# Editing a nanobody against bacterial methylenetetrahydrofolate reductase

Target, bacterial methylenetetrahydrofolate reductase: MENEHKEDDIKYLKQKVDSGVDFLTTQMFFDNDIHYNFLYRIREAGITVPVLPGIMPITSARQMKRSCELSGTVFPRRFQAILDRFGDSPKAMEQAGIAYATDQIIDLLANGVKNIHIYSMNRPEVAAAIMHNISEIIQC

Starting nanobody, numbered sequentially along the chain: QLQLVESGGGLVQAGGSMRLSCAASGSISGYLMGWHRQAPGKQRELVAAIQFDNTEYDDSVKGRFTISRDNTKNTVYLQMNSLKVEDTAVYYCARSGPYTNLYRYWGQGTQVTVSS

Backbone model:
């Protein structure tokens, strides 16, 4: 995703917002700074519509490798270390993936993001676990 | 630039089936992919969308149409069963741009005509 002309993409987004697009959703990311940098760039370009970040819980080593290749995003060192230590333990990796996604969401909420989309990927119990983890936080 | 080429359209009788293909010149993995259609005198409308394992369908086609993909061939499919005359339209394939789920790249379209 970072291999294309970023300014051309922002100009395209501006044109679509100006013609009636009321909000944007995002593809997945695993470093919240990618999202904050995107927000900064589009706000600087005068795009003010809401942006709903998409969070993907990664619960297996295979899913991580696939997501990295598909998104062009390098996973943060912190998550790569989790995979290295727990990737061969399916239950531990699932627990760690849920925890990592939970941490991303808490950081986003603390930084003023109001609405977040969680990619369920045929695993609604994973999304439910995340919602349980933040149940008190989302009431603030 | 990314190119999308639809194929598989044509004339079919009501109640019949047809499969559309959309071949991409680059990766489709991870992007939001969609089939849209435009009937004469009507606005273009989303028919079906797929991203990862998530699929969504317009209510008018649920249970009759199936979107699928083959990431190794960079191809998206639309299987259309139990076709009705109101399904007659030009069908367009689309892919999102980077990062956002806004459709940016569009094919030339393939005509589907359902006769009674």
């Amino acid at each position: 995703m970072e291999n294309e002309h970023k300014e051309d993409d922002i100009k395209y987004l501006k044109q679509k917002v100006d013609s009636g697009v009321d909000f944007l959703t995002t593809q997945m990311f695993f470093d919240n700074d990618i999202h904050y940098n995107f927000l900064y760039r589009i706000r600087e370009a005068g795009i003010t519509v809401p942006v709903l970040p998409g969070i993907m819980p990664i619960t297996s080593a295979r899913q991580m490798k696939r997501s990295c290749e598909l998104s062009g995003t390098v996973f943060p060192r912190r998550f790569q270390a989790i995979l290295d230590r727990f990737g061969d333990s399916p239950k531990a990796m699932e627990q760690a993936g849920i925890a990592y996604a939970t941490d991303q969401i808490i950081d986003l909420l603390a930084n003023g993001v109001k609405n977040i989309h969680i990619y369920s990927m045929n695993r609604p119990e994973v999304a439910a676990a995340i919602m349980h983890n933040i149940s008190e936080i989302i009431q603030c | 630039q990314l190119q999308l080429v639809e194929s598989g359209g044509g004339l079919v009788q009501a109640g019949g089936s047809m499969r559309l293909s959309c071949a991409a010149s680059g990766s489709i993995s991870g992007y939001l992919m969609g089939w849209h259609r435009q009937a004469p005198g009507k606005q273009r409308e989303l028919v079906a969308a797929i991203q990862f394992d998530n699929t969504e369908y317009d209510d008018s086609v649920k249970g009759r149409f199936t979107i699928s993909r083959d990431n190794t061939k960079n191809t998206v499919y639309l299987q259309m069963n139990s076709l009705k005359v109101e399904d007659t339209a030009v069908y367009y394939c689309a892919r999102s741009g980077p990062y956002t789920n806004l459709y940016r790249y569009w094919g030339q379209g393939t005509q589907v005509t359902v006769s009674s």

All structures here are computed, so every effect on binding is a prediction rather than a measurement.

## Candidate 1: Asn30

Here we examine asparagine in place of Gly30, in the binder's CDR1. Predicted binding is enhanced by it.

Glycine has no side chain and only grazes target Leu70. Asparagine rests against target Met28 and Ser71 and hydrogen-bonds to Ser67 and Ser71, so its amide plausibly suits this polar helix surface. Nearby, binder Gln51 gains contact with target Tyr119 and binder Phe52 with target Met56, while binder Ser29 leaves target Leu70. This candidate becomes the parent sequence, on which further edits are made.

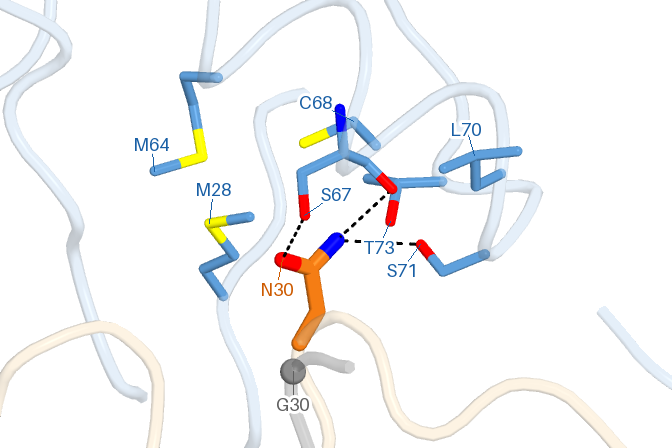
Asparagine (orange) in place of Gly30 (gray), with target residues in blue, including Met28, Ser67, Leu70 and Ser71. Only one of the repeated predictions is pictured each time, with dashes for its possible hydrogen bonds; the discussion ignores those that don't recur across predictions.

## Candidate 2: Ala29, Ala52, Gly98 and Leu101

Next come alanine in place of both Ser29 and Phe52, glycine in place of Pro98, and leucine in place of Asn101. The predicted call is greatly reduced binding.

The candidate cannot be placed reliably on the target, so only the old contacts offer clues. Binder Ser29 touches target Ser71, binder Pro98 touches target Asp9, and the Phe52 ring lies against target Met28, Met56, Tyr119 and Met121. Binder Asn101 hydrogen-bonds to target Thr25, Thr26 and Tyr119. Losing the ring or the amide could be costly, but neither is tested alone. The parent sequence stays.

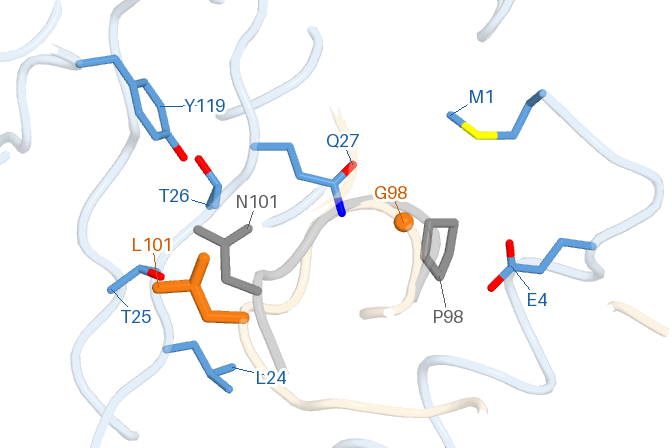
Leucine in place of Asn101 and glycine in place of Pro98, overlaid on the parent's pose near target Thr25, Thr26, Gln27 and Tyr119.

## Candidate 3: Val100

Valine in place of Thr100, in CDR3, is predicted to leave the binder about as potent at binding as the parent sequence.

Valine has threonine's branched shape, with a methyl replacing the hydroxyl. It keeps the contacts with target Leu13, Leu24 and Phe38, suggesting that the hydroxyl is dispensable here. A backbone hydrogen bond to target Gln27 disappears, while binder Asn30 gains one and releases target Ser67 and Ser71. The edit is not kept.

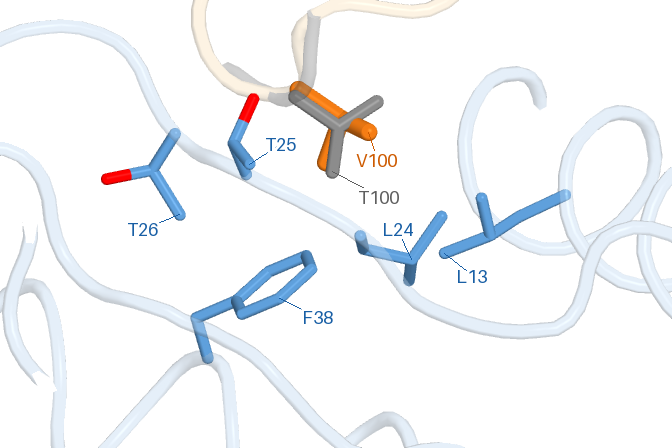
Valine in place of Thr100, with target Leu13, Leu24 and Phe38.

## Candidate 4: Asp54 and Lys104

We flag aspartate in place of Asn54, with lysine in place of Arg104, as probably indistinguishable from the parent sequence in predicted affinity.

In CDR2, Asn54 only skims the target, whereas aspartate hydrogen-bonds to the backbone of target Met121 and Asn122. In CDR3, lysine keeps arginine's contact with target Tyr12 but lacks its salt bridge to target Asp9. A gain and a loss may cancel, or both may be small. Neither edit is carried forward from here.

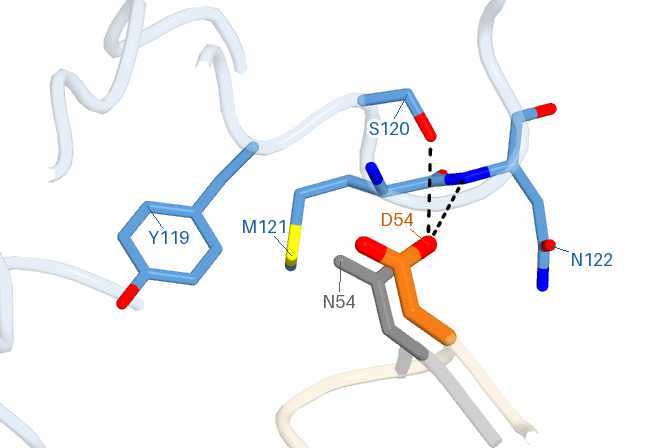
Aspartate in place of Asn54, beside target Tyr119, Ser120, Met121 and Asn122.

## Candidate 5: Gly98 and Ser100

The candidate with glycine in place of Pro98 and serine in place of Thr100 is predicted to be affinity-lowering.

Both edits shrink CDR3 residues. Glycine gives up proline's contact with target Asp9 and merely brushes Gln27. Serine retains target Phe38 but loses Leu13, Leu24 and the backbone bond to Gln27. Binder Ser96 and Gly97 also lose their bonds to target Gln27. Although new contacts form with target Thr26, they apparently do not compensate in this setting. The parent sequence is retained.

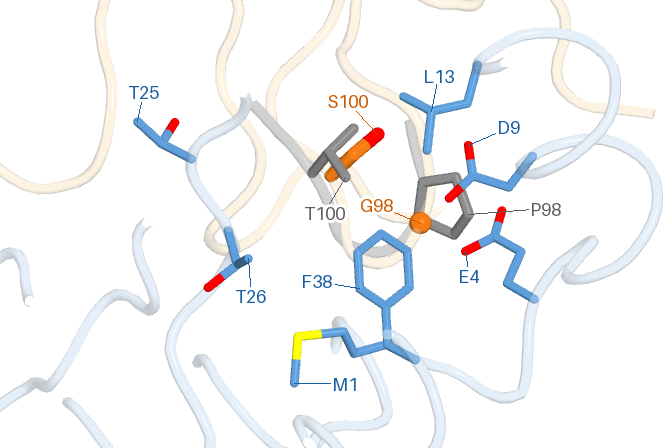
Serine in place of Thr100 and glycine in place of Pro98, with target Asp9, Leu13 and Phe38.

## Candidate 6: Arg26 and Ser101

Here we examine arginine in place of Gly26 and serine in place of Asn101. Predicted binding is sharply diminished.

No dependable bound arrangement emerges. In the parent sequence, Gly26 in CDR1 has no steady target contact, while Asn101 links target Thr25, Thr26 and Tyr119. Serine may be too short to maintain that network, although replacing a flexible glycine could also disturb CDR1. Both edits are dropped.

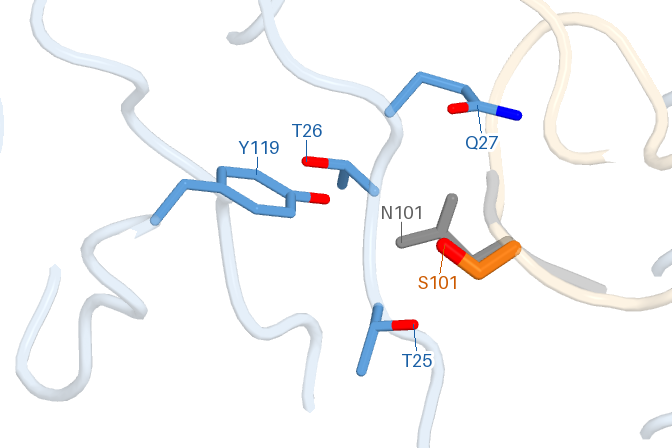
Serine in place of Asn101, with target Thr25, Thr26, Gln27 and Tyr119.

## Candidate 7: Tyr52 and Lys104

Tyrosine in place of Phe52, with lysine in place of Arg104, is predicted to render the binder more potent at binding than the parent sequence.

Tyrosine preserves the CDR2 ring's contacts with target Met28, Met56, Tyr119 and Met121, and adds a hydrogen bond to the Met28 backbone. This time lysine keeps both the salt bridge to target Asp9 and the contact with Tyr12. Elsewhere, binder Leu102 shifts from target Tyr12 toward Val21 and Leu24, and binder Asn30 loses its bonds to the target serines. The added hydroxyl is a plausible source of the gain, but it is not isolated. Both edits enter the parent sequence.

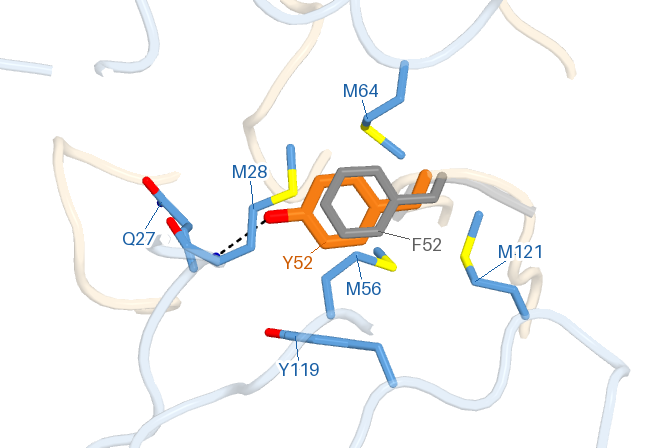
Tyrosine in place of Phe52, among target Met28, Met56, Tyr119 and Met121.

## Candidate 8: Ser30 and Asp99

We flag serine in place of Asn30, with aspartate in place of Tyr99, as probably far looser than the parent sequence in modelled binding.

The complex is too uncertain to yield new contacts. Binder Asn30 touches the target only lightly at this stage. Binder Tyr99, however, nestles against target Thr26, Phe29, Ile34, His35 and Phe38, and hydrogen-bonds to Gln27 and His35. A small, charged aspartate probably suits this largely hydrophobic pocket poorly. Neither edit is kept.

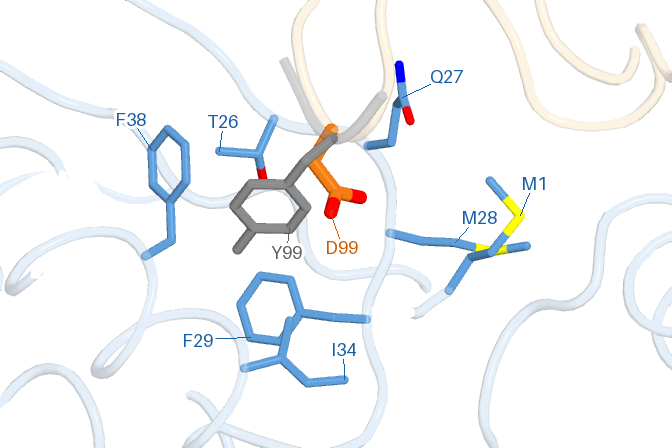
Aspartate in place of Tyr99, overlaid on the parent's pose near target Thr26, Phe29, Ile34 and Phe38.

## Candidate 9: Leu27 and Gly101

Now we look at leucine in place of Ser27 and glycine in place of Asn101. The predicted call is much weaker binding.

The binder finds no convincing position. Its Ser27 makes only glancing contact with target Leu70 and Ser71 in the parent sequence, so suspicion falls on position 101. Glycine removes the amide and may loosen the backbone that pairs with target Thr25. The parent sequence is unchanged.

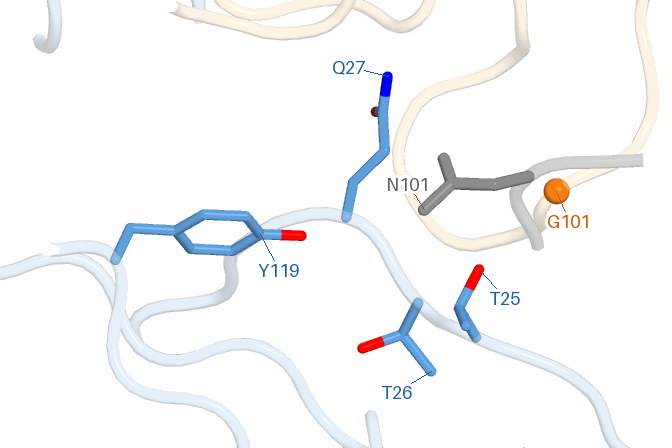
Glycine in place of Asn101, with target Thr25, Thr26, Gln27 and Tyr119.

## Candidate 10: Ala53, Ile96, Ile102 and Tyr104

This candidate has alanine in place of Asp53, isoleucine in place of both Ser96 and Leu102, and tyrosine in place of Lys104. It is predicted to be strongly affinity-lowering.

In the parent sequence, Asp53 touches target Met121, and Ser96 hydrogen-bonds to target Gln27. Binder Leu102 fits against target Lys16, Val21 and Leu24, and binder Lys104 pairs with target Asp9. The edits remove a hydroxyl and two charges and reshape a hydrophobic contact. Without a trustworthy complex, the cause remains open. All are discarded.

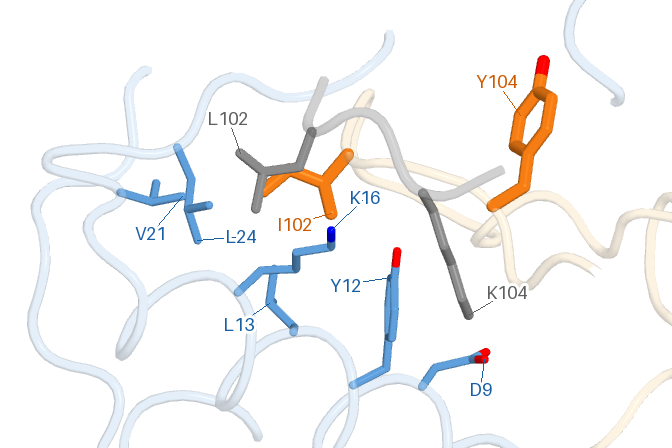
Isoleucine in place of Leu102 and tyrosine in place of Lys104, with target Asp9, Tyr12, Lys16, Val21 and Leu24.

## Candidate 11: Gly98

Here glycine in place of Pro98 is examined alone. Predicted binding is essentially unaffected.

Proline's contact with target Asp9 gives way to a backbone hydrogen bond to target Gln27, while binder Ser96, Gly97 and Tyr99 each lose a bond to that glutamine. The loop seems able to rearrange at little net cost, so the proline ring looks unnecessary. The edit is not adopted here.

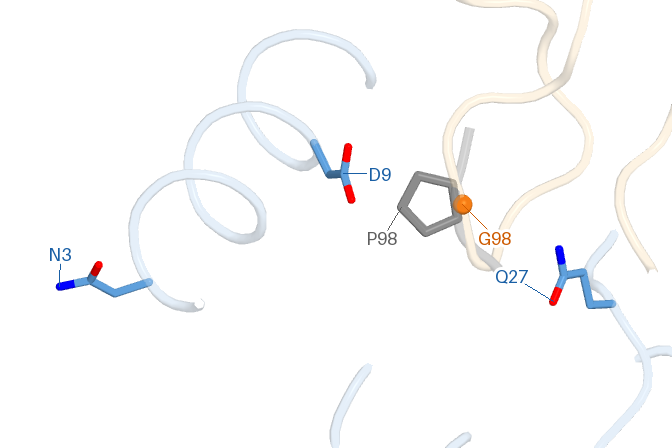
Glycine in place of Pro98, with target Asn3, Asp9 and Gln27.

## Candidate 12: Leu52 and Ala101

We turn to leucine in place of Tyr52 and alanine in place of Asn101. The predicted call is a large loss of binding.

No reliable complex forms in the prediction. Leucine is hydrophobic but lacks tyrosine's flat ring and the hydroxyl that can reach the target Met28 backbone. Alanine cannot reproduce asparagine's side-chain hydrogen bonds. Either loss could be responsible, and the parent sequence stands.

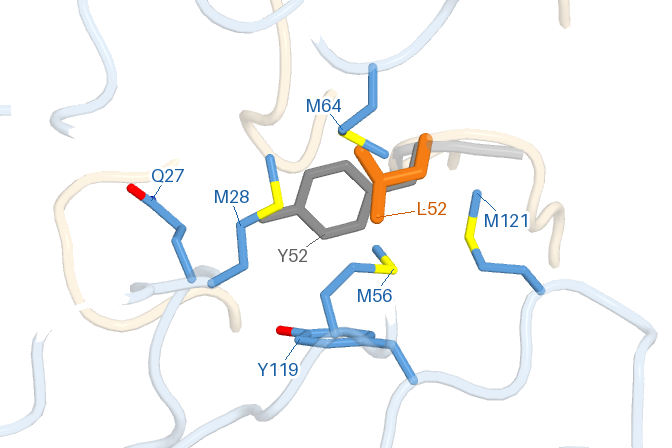
Leucine in place of Tyr52, overlaid on the parent's pose among target Met28, Met56, Tyr119 and Met121.

## Candidate 13: Gly27, Asp99, Ile100 and Glu103

Glycine in place of Ser27, aspartate in place of Tyr99, isoleucine in place of Thr100 and glutamate in place of Tyr103 are predicted to render the binder far less potent at binding.

Its placement is unresolved. In the parent sequence, Ser27 is peripheral, Thr100 lies against target Leu13 and Phe38, and Tyr103 makes a backbone bond to target Tyr12. Aspartate at position 99 is shared with candidate 8, again suggesting that the pocket disfavors a small acidic residue, though the other edits may contribute. None is kept.

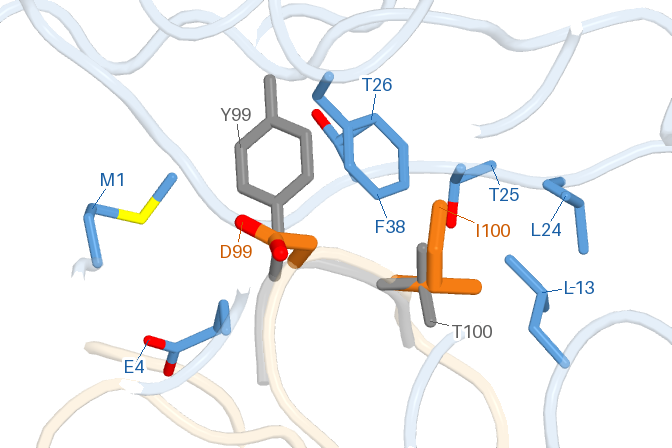
Aspartate in place of Tyr99 and isoleucine in place of Thr100, with target Leu13, Leu24, Thr26 and Phe38.

## Candidate 14: Tyr29, Asp54, Gly98 and Ser100

We flag the combination of tyrosine in place of Ser29, aspartate in place of Asn54, glycine in place of Pro98 and serine in place of Thr100 as probably tighter than the parent sequence in modelled binding.

Binder Tyr29 leans on target Leu70, whereas serine touches target Ser67. Binder Asp54 turns a marginal contact into packing against target Tyr119 and hydrogen bonds with the Ser120 side chain and the Ser120 and Met121 backbone. A carboxylate is a natural partner for such a cluster of donors.

In CDR3, Gly98 bonds to target Gln27 as its neighbors lose bonds there. Binder Ser100 gives up target Leu13, keeps Phe38 and hydrogen-bonds to Asp8, as does the backbone of binder Tyr99. The same glycine and serine fare worse in candidate 5, without these Asp8 bonds, so their effect may depend on context or be outweighed by the other edits. All four join the parent sequence, with no single edit earning the credit.

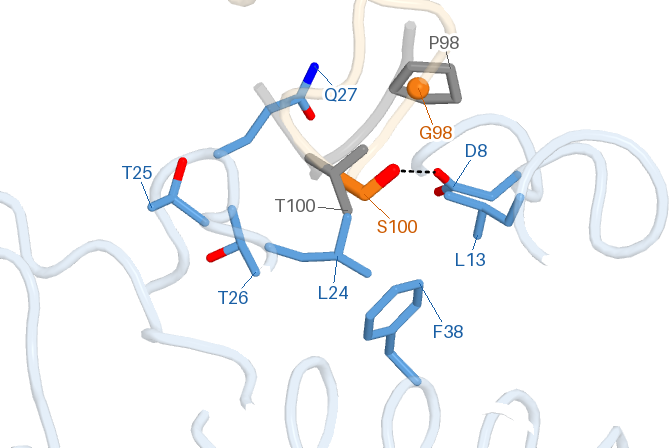
Serine in place of Thr100 and glycine in place of Pro98, with target Asp8, Leu13, Gln27 and Phe38.

## Candidate 15: Ala52, Asn54, Ala101 and Arg104

The candidate with alanine in place of both Tyr52 and Asn101, asparagine in place of Asp54, and arginine in place of Lys104 is predicted to be severely affinity-lowering.

Its bound geometry is uncertain. Asparagine may weaken the bonds to target Ser120 and Met121, while arginine could still pair with target Asp9. Both occur in earlier parent sequences, making the alanines likelier causes: they remove the ring beside target Met28 and the amide beside target Thr25. The parent sequence stays.

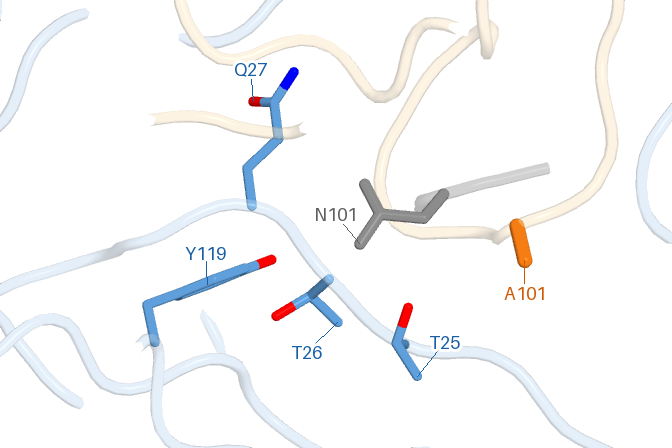
Alanine in place of Asn101, overlaid on the parent's pose near target Thr25, Thr26, Gln27 and Tyr119.

## Candidate 16: Leu99

Here we examine leucine in place of Tyr99. Predicted binding is diminished by it.

Tyrosine contacts target His5, Phe29, Ile34 and Phe38, hydrogen-bonds to Thr26 and His35, and pairs its backbone with Gln27. Of these, leucine retains only Phe38, settling toward target Asp9 and Ile10. Binder Gly98 and Ser100 also lose their bonds to target Gln27 and Asp8, respectively. This single edit suggests that the pocket rewards tyrosine's ring and hydroxyl beyond simple hydrophobicity. Tyr99 remains.

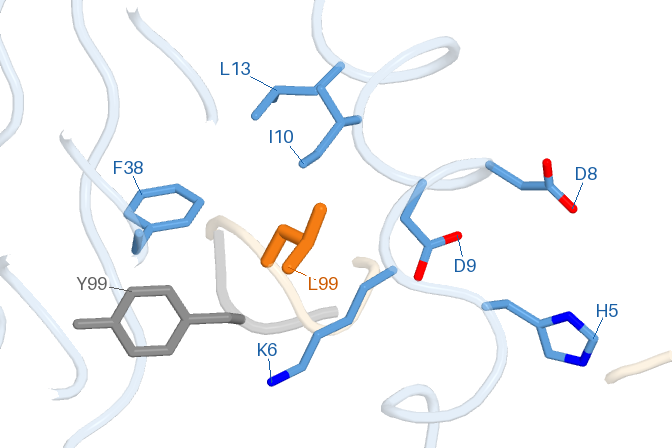
Leucine in place of Tyr99, with target His5, Asp8, Asp9, Ile10 and Phe38.

## What the predictions favor for this target

The best design overall is candidate 14: QLQLVESGGGLVQAGGSMRLSCAASGSIYNYLMGWHRQAPGKQRELVAAIQYDDTEYDDSVKGRFTISRDNTKNTVYLQMNSLKVEDTAVYYCARSGGYSNLYKYWGQGTQVTVSS

It carries Tyr29, Asn30, Tyr52, Asp54, Gly98, Ser100 and Lys104. Its interface is modelled with confidence, and its predicted binding is far better than the starting nanobody's.

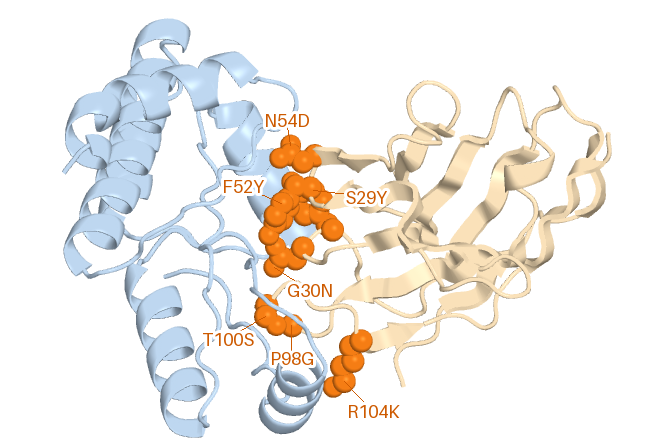
The whole final complex, with the target pale blue, the binder pale orange and side chains that differ from the start as orange spheres.

The predictions favor a CDR3 that pairs its backbone with target Thr25 and Gln27. Tyrosine at binder position 99 fills the pocket by target Phe29, Ile34 and Phe38, while asparagine at 101 supplies a compact hydrogen-bond network. Leucine at 102 covers a hydrophobic patch, and a positive side chain at 104 can meet target Asp9. Positions 98 and 100 are more tolerant, but are best judged in combination.

In CDR2, the favored design puts an aromatic ring at 52 among the target's methionines, with a hydroxyl to reach the backbone, and an acceptor at 54 beside target Ser120. In CDR1, asparagine is preferred over glycine at 30.

The predictions argue against leucine or aspartate at 99, a nonaromatic residue at 52, and replacing Asn101. Apart from leucine at 99, these warnings rest on combined edits, but every candidate lacking Asn101 fares far worse, which makes its amide a priority to preserve.